Q: What is the target, and where does the binder sit?

A: It is an unannotated protein from Cryobacterium mannosilyticum, possibly just one domain of it. The binder, a nanobody, covers several strands, their adjoining loops and parts of nearby helices. The structures and outcomes here are all computed predictions, with no laboratory measurement behind them.

Q: The target sequence is: MRLLQRNKTHLLRGDRGGIALPNDGSLLGNLFESLVALTVRTAAQATGAHVAHLRTRNGDHEVDFIVEGDNGIVAFEVKLSGSIDDDDVKHLVWLRERLGGDLVDAVVITTGPTAYRRKDGIAVVPLALLGA

The starting nanobody is: QVQLVESGGGLVQAGGSLRLSCAASGFSSRYKTMGWYRQAPGKEREFVAAIIWNADMEYYADSVKGRFTISRDNAKNTVYLQMNSLKPEDTAVYYCAVSDTALIASSSTVKYWGQGTQVTVSS

Folding the sequences together gives this model.
């Protein structure tokens, strides 16, 4: 069963459906990140918030993107997975320590079915729930 | 109290480079973030890039990521924007901006603006 846009379905089927994209996680991850970024950018534009990309100069830490409203920043990481471990959120934890009260929330966007909050306070949100 | 003076704008061919400078006078340690906006004719000002001064962190808008690099010189209270691989759509007046917080990507969070410097990219 195909659950994605018809024109993109062959690119996301994986290796059993034929030759589409290399069947490694980095290429599929990049496509997933692009879809998440588009979804978030569309919602941010509708609400007057701004999307930006944040990194340290030395490259030790980076966050896929942030959304800045008038009163704070929400930081996002993106994972093509239904499960999240501590390594997946390490940069969000680092960012929270650095920004303090200017960071309102830190979120990992996943392919899982359920939204929940981790014990460390990081939110885990499926992409499907951002668009609704 | 704080005055921001931009320089380094000009006319450049597509694919070329320019380096903008913004010197701050009256700047103090209470200002946390310094960066750049731009405004093309008939459009609203849009965020370009910023650096959080005390945390050495850089922000970039999607449209300039990978092409522009922000940097600073603490001794001169100056921020720089290195603009590479310039495109005609980068044509705009570029404004220096300062914020009291880590927030700078919305114009409502900007505390002080510079006067602007024109960048024109011809094809």
């Amino acid at each position: 069963m195909r659950l994605l846009q018809r024109n993109k379905t062959h690119l996301l089927r994986g290796d059993r459906g034929g030759i589409a994209l290399p069947n490694d996680g980095s290429l599929l991850g990049n496509l997933f990140e692009s879809l998440v970024a588009l979804t978030v950018r569309t919602a941010a534009q509708a609400t007057g918030a701004h999307v930006a990309h944040l990194r340290t100069r030395n490259g030790d830490h980076e966050v896929d993107f942030i959304v800045e409203g008038d009163n704070g920043i929400v930081a996002f990481e993106v994972k093509l997975s239904g499960s999240i471990d501590d390594d997946d959120v390490k940069h969000l934890v680092w960012l929270r320590e650095r920004l303090g009260g200017d960071l309102v929330d830190a979120v990992v966007i996943t392919t899982g079915p359920t939204a929940y909050r981790r014990k460390d306070g990081i939110a885990v949100v499926p992409l499907a729930l951002l668009g609704a | 109290q704080v005055q921001l003076v931009e320089s380094g704008g000009g006319l450049v061919q597509a694919g070329g480079s320019l380096r903008l400078s913004c010197a701050a006078s009256g700047f103090s340690s209470r200002y946390k973030t310094m960066g750049w906006y731009r405004q093309a004719p008939g459009k609203e000002r849009e965020f370009v890039a910023a650096i959080i001064w005390n945390a050495d962190m850089e922000y970039y808008a999607d449209s300039v990521k990978g092409r522009f690099t922000i940097s600073r010189d603490n001794a001169k209270n100056t921020v720089y924007l290195q603009m590479n691989s310039l495109k005609p759509e980068d044509t705009a007046v570029y404004y220096c901006a300062v914020s009291d917080t880590a927030l700078i990507a919305s114009s409502s969070t900007v505390k002080y603006w510079g006067q602007g410097t024109q960048v024109t990219v011809s094809s």

How do they meet?

A: Numbering runs sequentially along each chain, without an antibody scheme. The binder's CDR2 and the framework after it form backbone hydrogen bonds along the target's His53, Arg55 and Arg57. CDR3 lies against the target's His50, Glu68, Ile73 and Asp102.

Q: What does the first round, A105L in CDR3, do?

A: Predicted binding is improved. Like alanine, the binder's Leu105 touches the target's His50 and Glu68 and hydrogen-bonds to both through its backbone, but it also reaches Ala52. The larger hydrophobic side chain probably fills spare room over the strands. The binder's Ser106 gains contact with His50 and its Thr109 bonds to Glu68, while its Asp56 loses some contact with the target's Arg57. This design becomes the current lead.

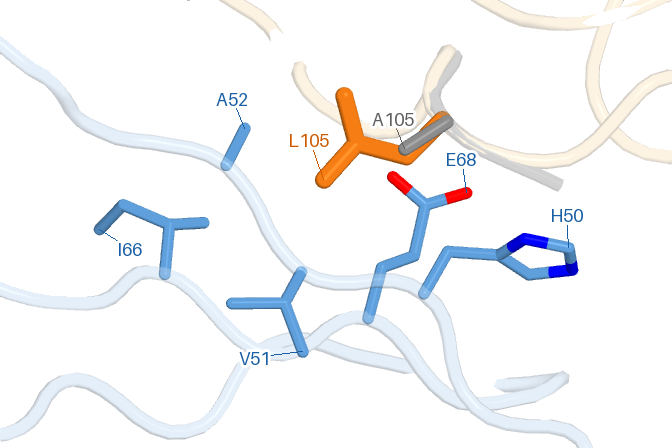
A105L near the target's His50, Ala52 and Glu68, with the old side chain gray, the new one orange and target residues blue. Only one of the repeated predictions is pictured each time, with dashes for its possible hydrogen bonds; the text follows the consensus of the predictions, so the two can differ.

Q: What about Y31F, in CDR1?

A: Predicted binding is unchanged. Neither ring touches the target consistently, so the hydroxyl seems to matter little to the interface. The current lead keeps Tyr31.

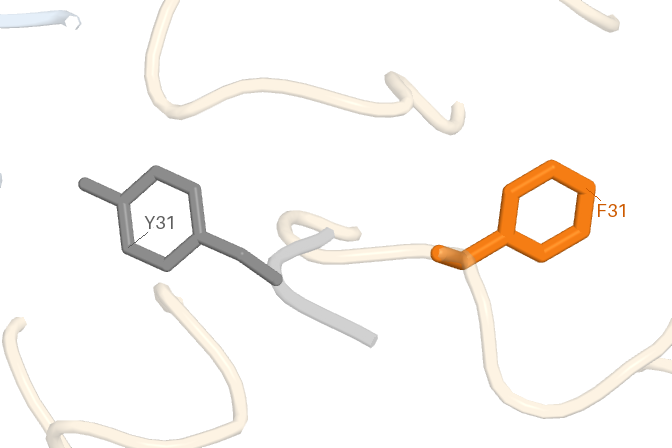
Y31F, with the old binder overlaid on the new pose and no target residue near enough to draw.

Q: How does L105H/T109R fare?

A: It is predicted to bind worse and is set aside. The binder's His105 adds a hydrogen bond to the target's Glu68, but loses the Ala52 contact and the backbone bond to His50. Its Arg109 trades threonine's bond to Glu68 for one to the backbone of the target's Asp70. Losing leucine's hydrophobic fit may be the cost, though either substitution could be responsible.

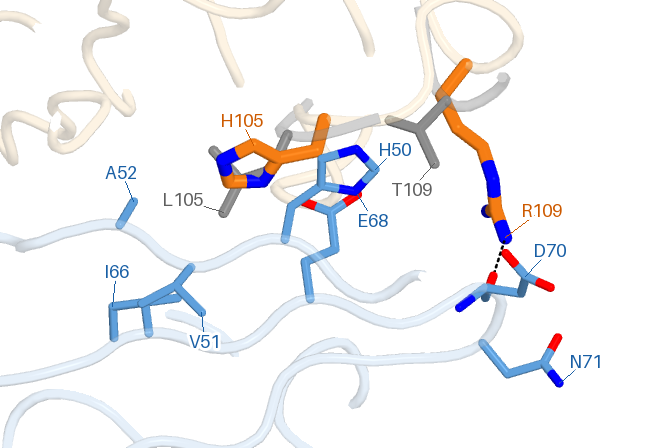
L105H/T109R with the target's His50, Ala52, Glu68 and Asp70.

Q: And Y59A, in CDR2?

A: Predicted binding is weaker. The binder's Tyr59 rests against the target's Leu54 and Ile66, whereas alanine only grazes Ala52, His53 and Leu54. Removing the ring probably uncovers a hydrophobic patch, and small contact gains elsewhere in CDR2 do not compensate. Tyrosine stays.

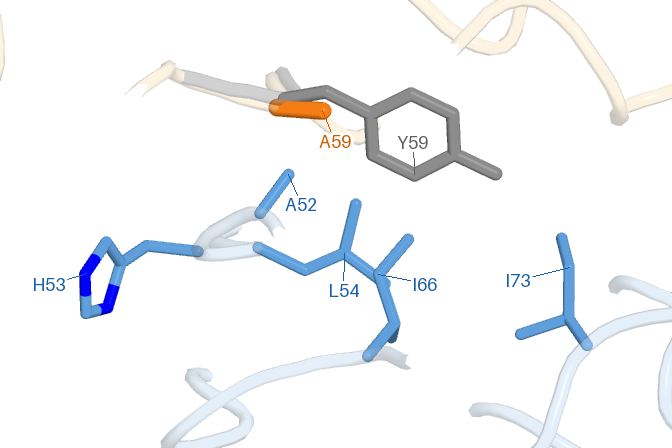
Y59A beside the target's Ala52, His53, Leu54 and Ile66.

Q: What happens with S106Y, in CDR3?

A: Predicted binding is sharply reduced. The binder's Ser106 touches the target's His50 and makes a backbone bond to Glu68. With tyrosine, no reliable placement of the binder emerges, so there are no new contacts to interpret. A bulky, rigid ring may not fit here, and the substitution is dropped.

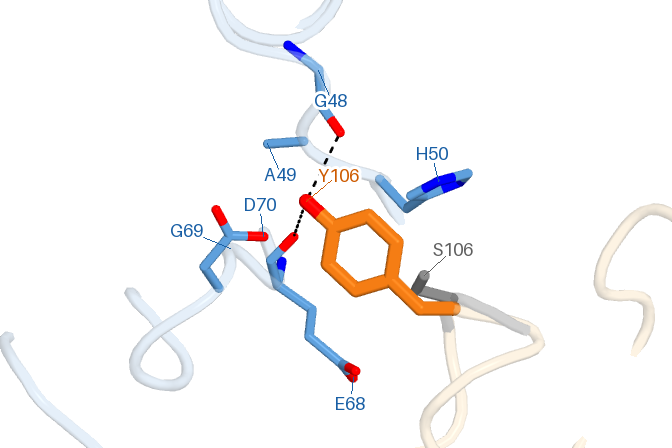
S106Y near the target's His50, Glu68, Gly69 and Asp70.

Q: What does L103R do in the same loop?

A: The design is predicted to bind better and becomes the current lead. The binder's Arg103 retains leucine's contacts with the target's Glu68, Gly72 and Ile73 but loses Asp102, so the contacts alone do not explain the gain. A positive charge plausibly suits this acidic neighborhood, although no steady salt bridge appears in this round.

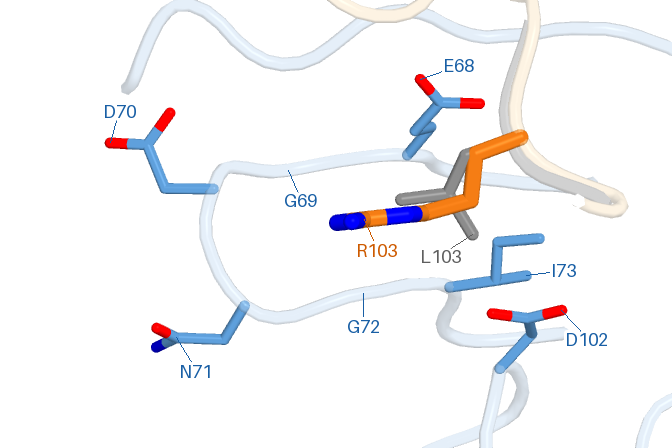
L103R among the target's Glu68, Asp70, Gly72, Ile73 and Asp102.

Q: And next door, I104F?

A: Predicted binding is reduced, so isoleucine stays. With either residue, binder position 104 meets the target only through a backbone bond to Glu68. The binder's Arg103 loses contact with the target's Gly72, which may reflect a shift in the loop, but the contacts offer no clear cause.

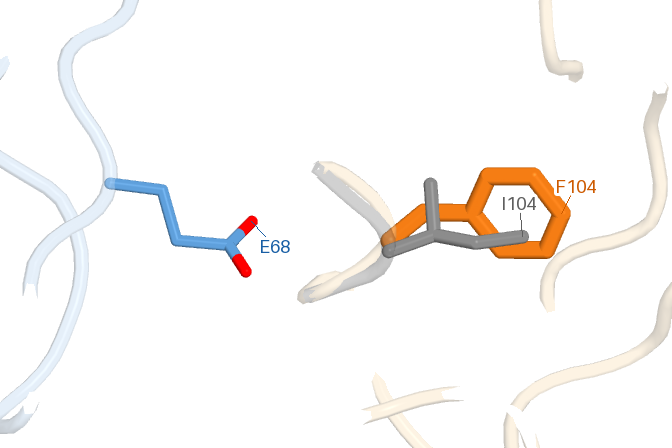
I104F beside the target's Glu68.

Q: How does M57I turn out, in CDR2?

A: It makes no real difference to predicted binding. The binder's Met57 nestles against the target's Leu54, Trp94, Arg98 and Leu99, and isoleucine keeps all but Leu99. The binder's Lys32 also gains a salt bridge to the target's Asp102. Either hydrophobic side chain appears to serve, and the current lead retains methionine.

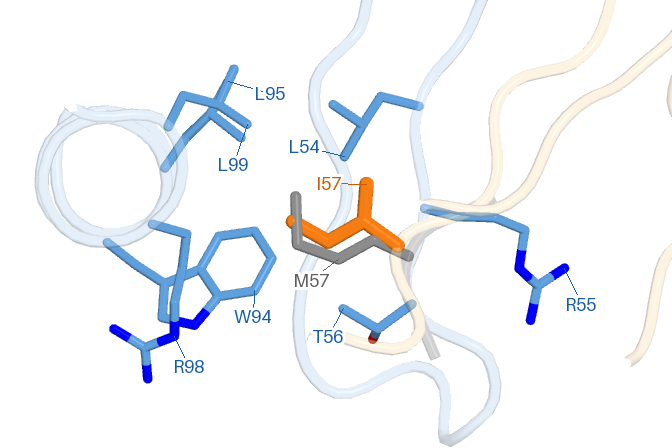
M57I with the target's Leu54, Trp94, Arg98 and Leu99.

Q: What comes of A55D/S106M?

A: Predicted binding is stronger, and both substitutions enter the current lead. The binder's Ala55 has no steady partner, while Asp55 forms a salt bridge with the target's Arg98. The binder's Met106 gives up serine's backbone bond to the target's Glu68 but lies along His50, Glu68 and Gly69, perhaps bending where tyrosine cannot. In this design the binder's Arg103 also regains the target's Asp102, forms a salt bridge with Glu68 and bonds to the backbone of Gly69 and Asp70. The credit cannot be divided between the substitutions.

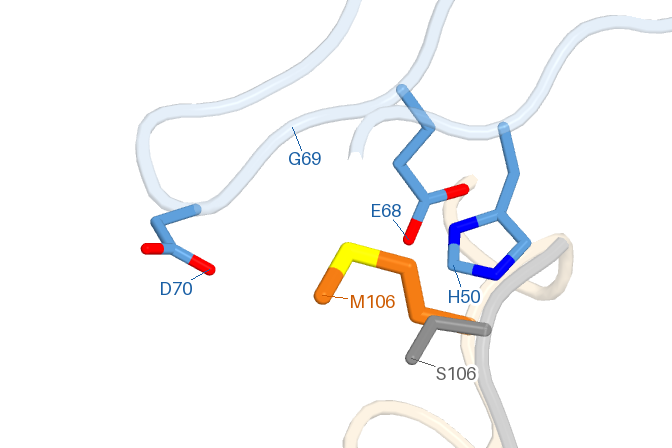
S106M with the target's His50, Glu68, Gly69 and Asp70.

Q: What about T109K, in CDR3?

A: Predicted binding stays about the same. The binder's Thr109 hydrogen-bonds to the target's Glu68, while lysine only brushes it and forms no salt bridge despite the opposite charge. That hydrogen bond seems dispensable, though threonine is kept.

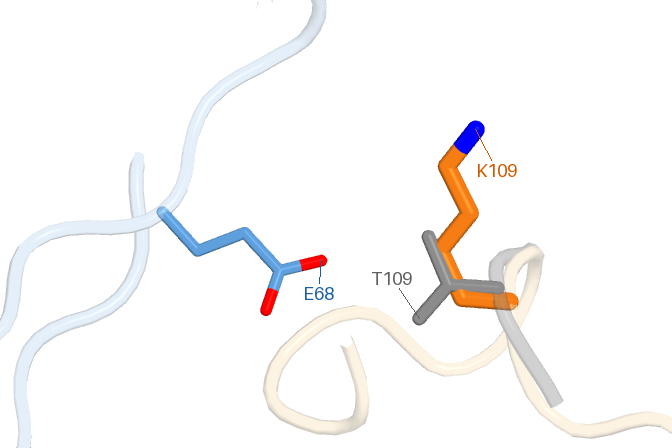
T109K beside the target's Glu68.

Q: How does L105E fare?

A: It is predicted to bind far worse and is discarded. In the current lead, the binder's Leu105 sits against the target's His50, Ala52, Ile66 and Glu68. With glutamate, the complex has no dependable predicted arrangement. Burying a negative charge on a partly hydrophobic surface, right beside Glu68, is the likely problem.

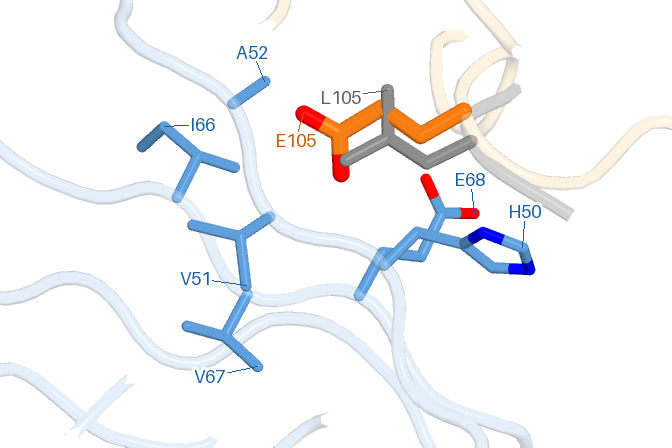
L105E near the target's His50, Ala52, Ile66 and Glu68.

Q: And D55G/R103L?

A: Predicted binding is reduced, so neither is adopted. The binder's Gly55 makes a backbone bond to the target's Arg57 but forfeits the salt bridge to Arg98. Its Leu103 touches the target's Glu68, Gly72, Ile73 and Asp102, yet lacks arginine's salt bridge and its bonds to the Gly69 and Asp70 backbone. The result agrees with the earlier preference for arginine, but leaves the share of position 55 unknown.

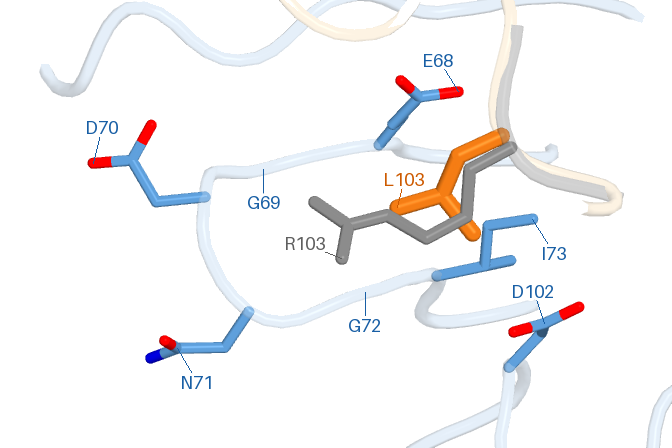
R103L among the target's Glu68, Gly69, Asp70, Ile73 and Asp102.

Q: What does A102G/M106Q do, in CDR3?

A: This pair is predicted to bind worse and is left out. The binder's Gly102 keeps the backbone bond to the target's Asp102 but loses alanine's close fit against it. The binder's Gln106 retains methionine's contacts and adds hydrogen bonds to the backbone of the target's Gly69 and Asp70. Glycine may loosen the loop, or glutamine's bonds may not repay the cost of shedding water; the round cannot separate these.

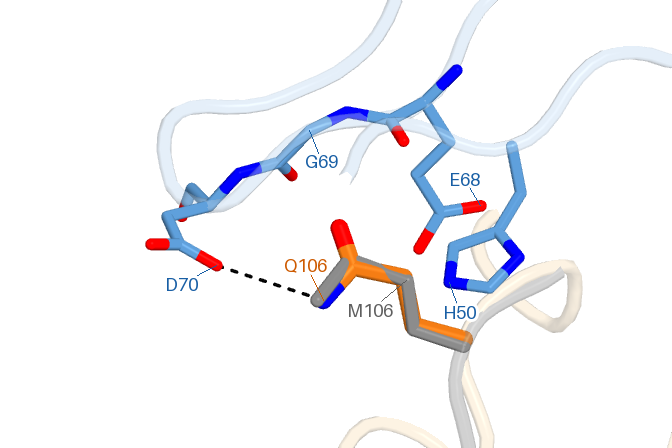
M106Q with the target's His50, Glu68, Gly69 and Asp70.

Q: What about R103Y/L105N?

A: Predicted binding is much weaker, and the current lead stands. The binder gives up Arg103's charge pairing with the target's Glu68 and Leu105's hydrophobic contact with Ala52 and Ile66, and the prediction settles on no trustworthy complex. Trouble with a polar asparagine would fit the other results at position 105, but tyrosine could also be to blame.

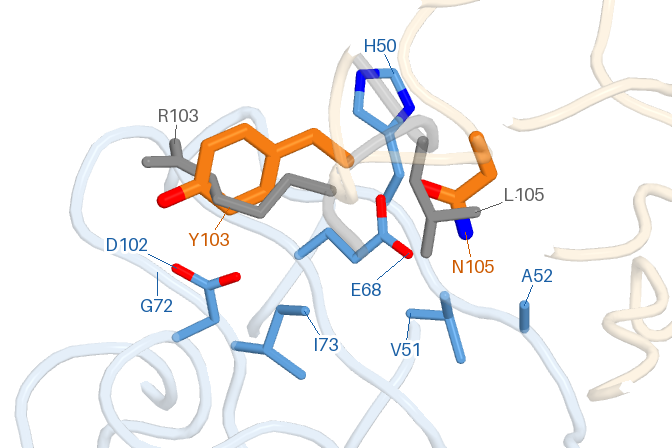
R103Y/L105N near the target's His50, Ala52, Glu68, Ile73 and Asp102.

Q: How does E58T turn out, in CDR2?

A: It weakens predicted binding, so glutamate remains. The binder's Glu58 forms a salt bridge with the target's Arg55 and leans against Arg57. Threonine preserves the backbone pairing with Arg55 and adds another bond to that backbone, but loses both the salt bridge and the Arg57 contact. A long, acidic side chain seems to suit these arginines better.

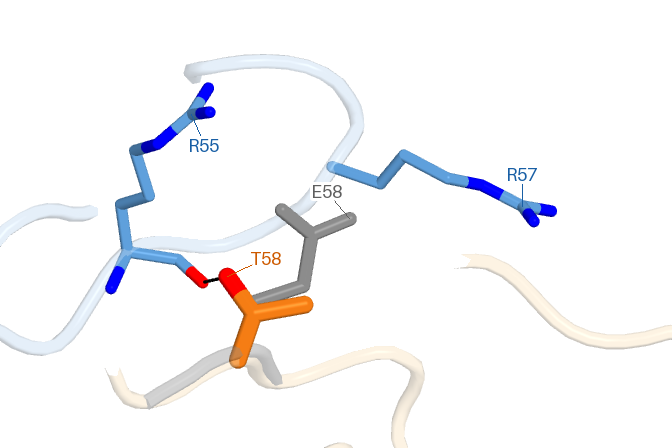
E58T beside the target's Arg55 and Arg57.

Q: And W53L, also in CDR2?

A: Predicted binding is essentially unchanged. Neither side chain has a lasting contact with the target, which probably explains the tolerance, although the binder's Arg103 slips away from the target's Gly72. Tryptophan is retained.

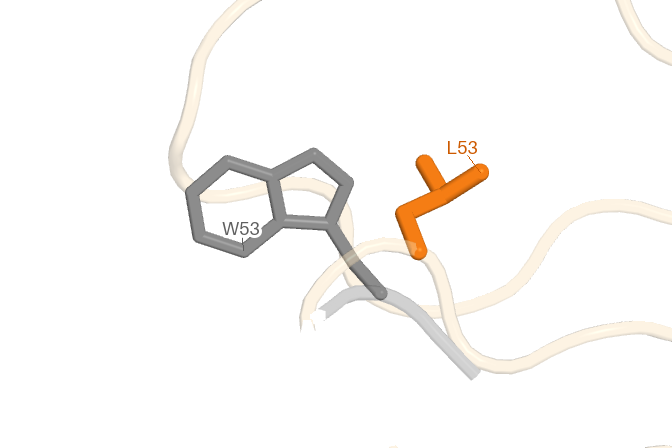
W53L, with no target residue close enough to be shown.

Q: Which design is best overall?

A: The one carrying A55D/L103R/A105L/S106M. It is predicted to bind far better than the starting nanobody, with a confidently modelled interface.

Its sequence is: QVQLVESGGGLVQAGGSLRLSCAASGFSSRYKTMGWYRQAPGKEREFVAAIIWNDDMEYYADSVKGRFTISRDNAKNTVYLQMNSLKPEDTAVYYCAVSDTARILMSSTVKYWGQGTQVTVSS

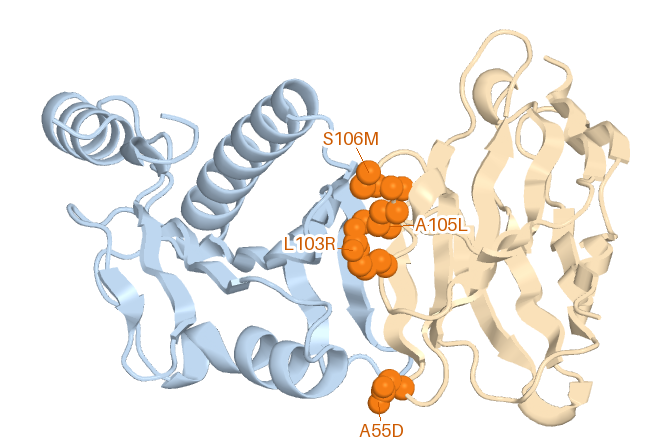
The whole final complex, with the target pale blue, the binder pale orange and side chains that differ from the start as orange spheres.

Q: What does this target want from a binder?

A: In CDR3, the predictions favor hydrophobic leucine at binder position 105, covering the target's Ala52 and Ile66, and positively charged arginine at 103, beside Glu68 and Asp102. Backbone bonds from binder residues 104 and 105 also hold Glu68. Flexible methionine fits at binder position 106, though its benefit is seen only together with Asp55, which pairs with the target's Arg98.

In CDR2, they favor acidic Glu58 against the target's arginines, aromatic Tyr59 over its Leu54 and Ile66, and methionine or isoleucine at binder position 57 near its Trp94. The backbone pairing along the target's strand and the framework salt bridge from Asp62 to the target's Arg41 are present in both the starting and final designs. Binder positions 31, 53 and 109 tolerate the single substitutions tried.

The predictions argue most strongly against glutamate at binder position 105, tyrosine at 106 and the R103Y/L105N pair. They also disfavor phenylalanine at 104, trimming Tyr59 and removing Glu58's charge. Extra hydrogen bonds are no guarantee of stronger predicted binding when hydrophobic contact or a salt bridge is lost alongside them.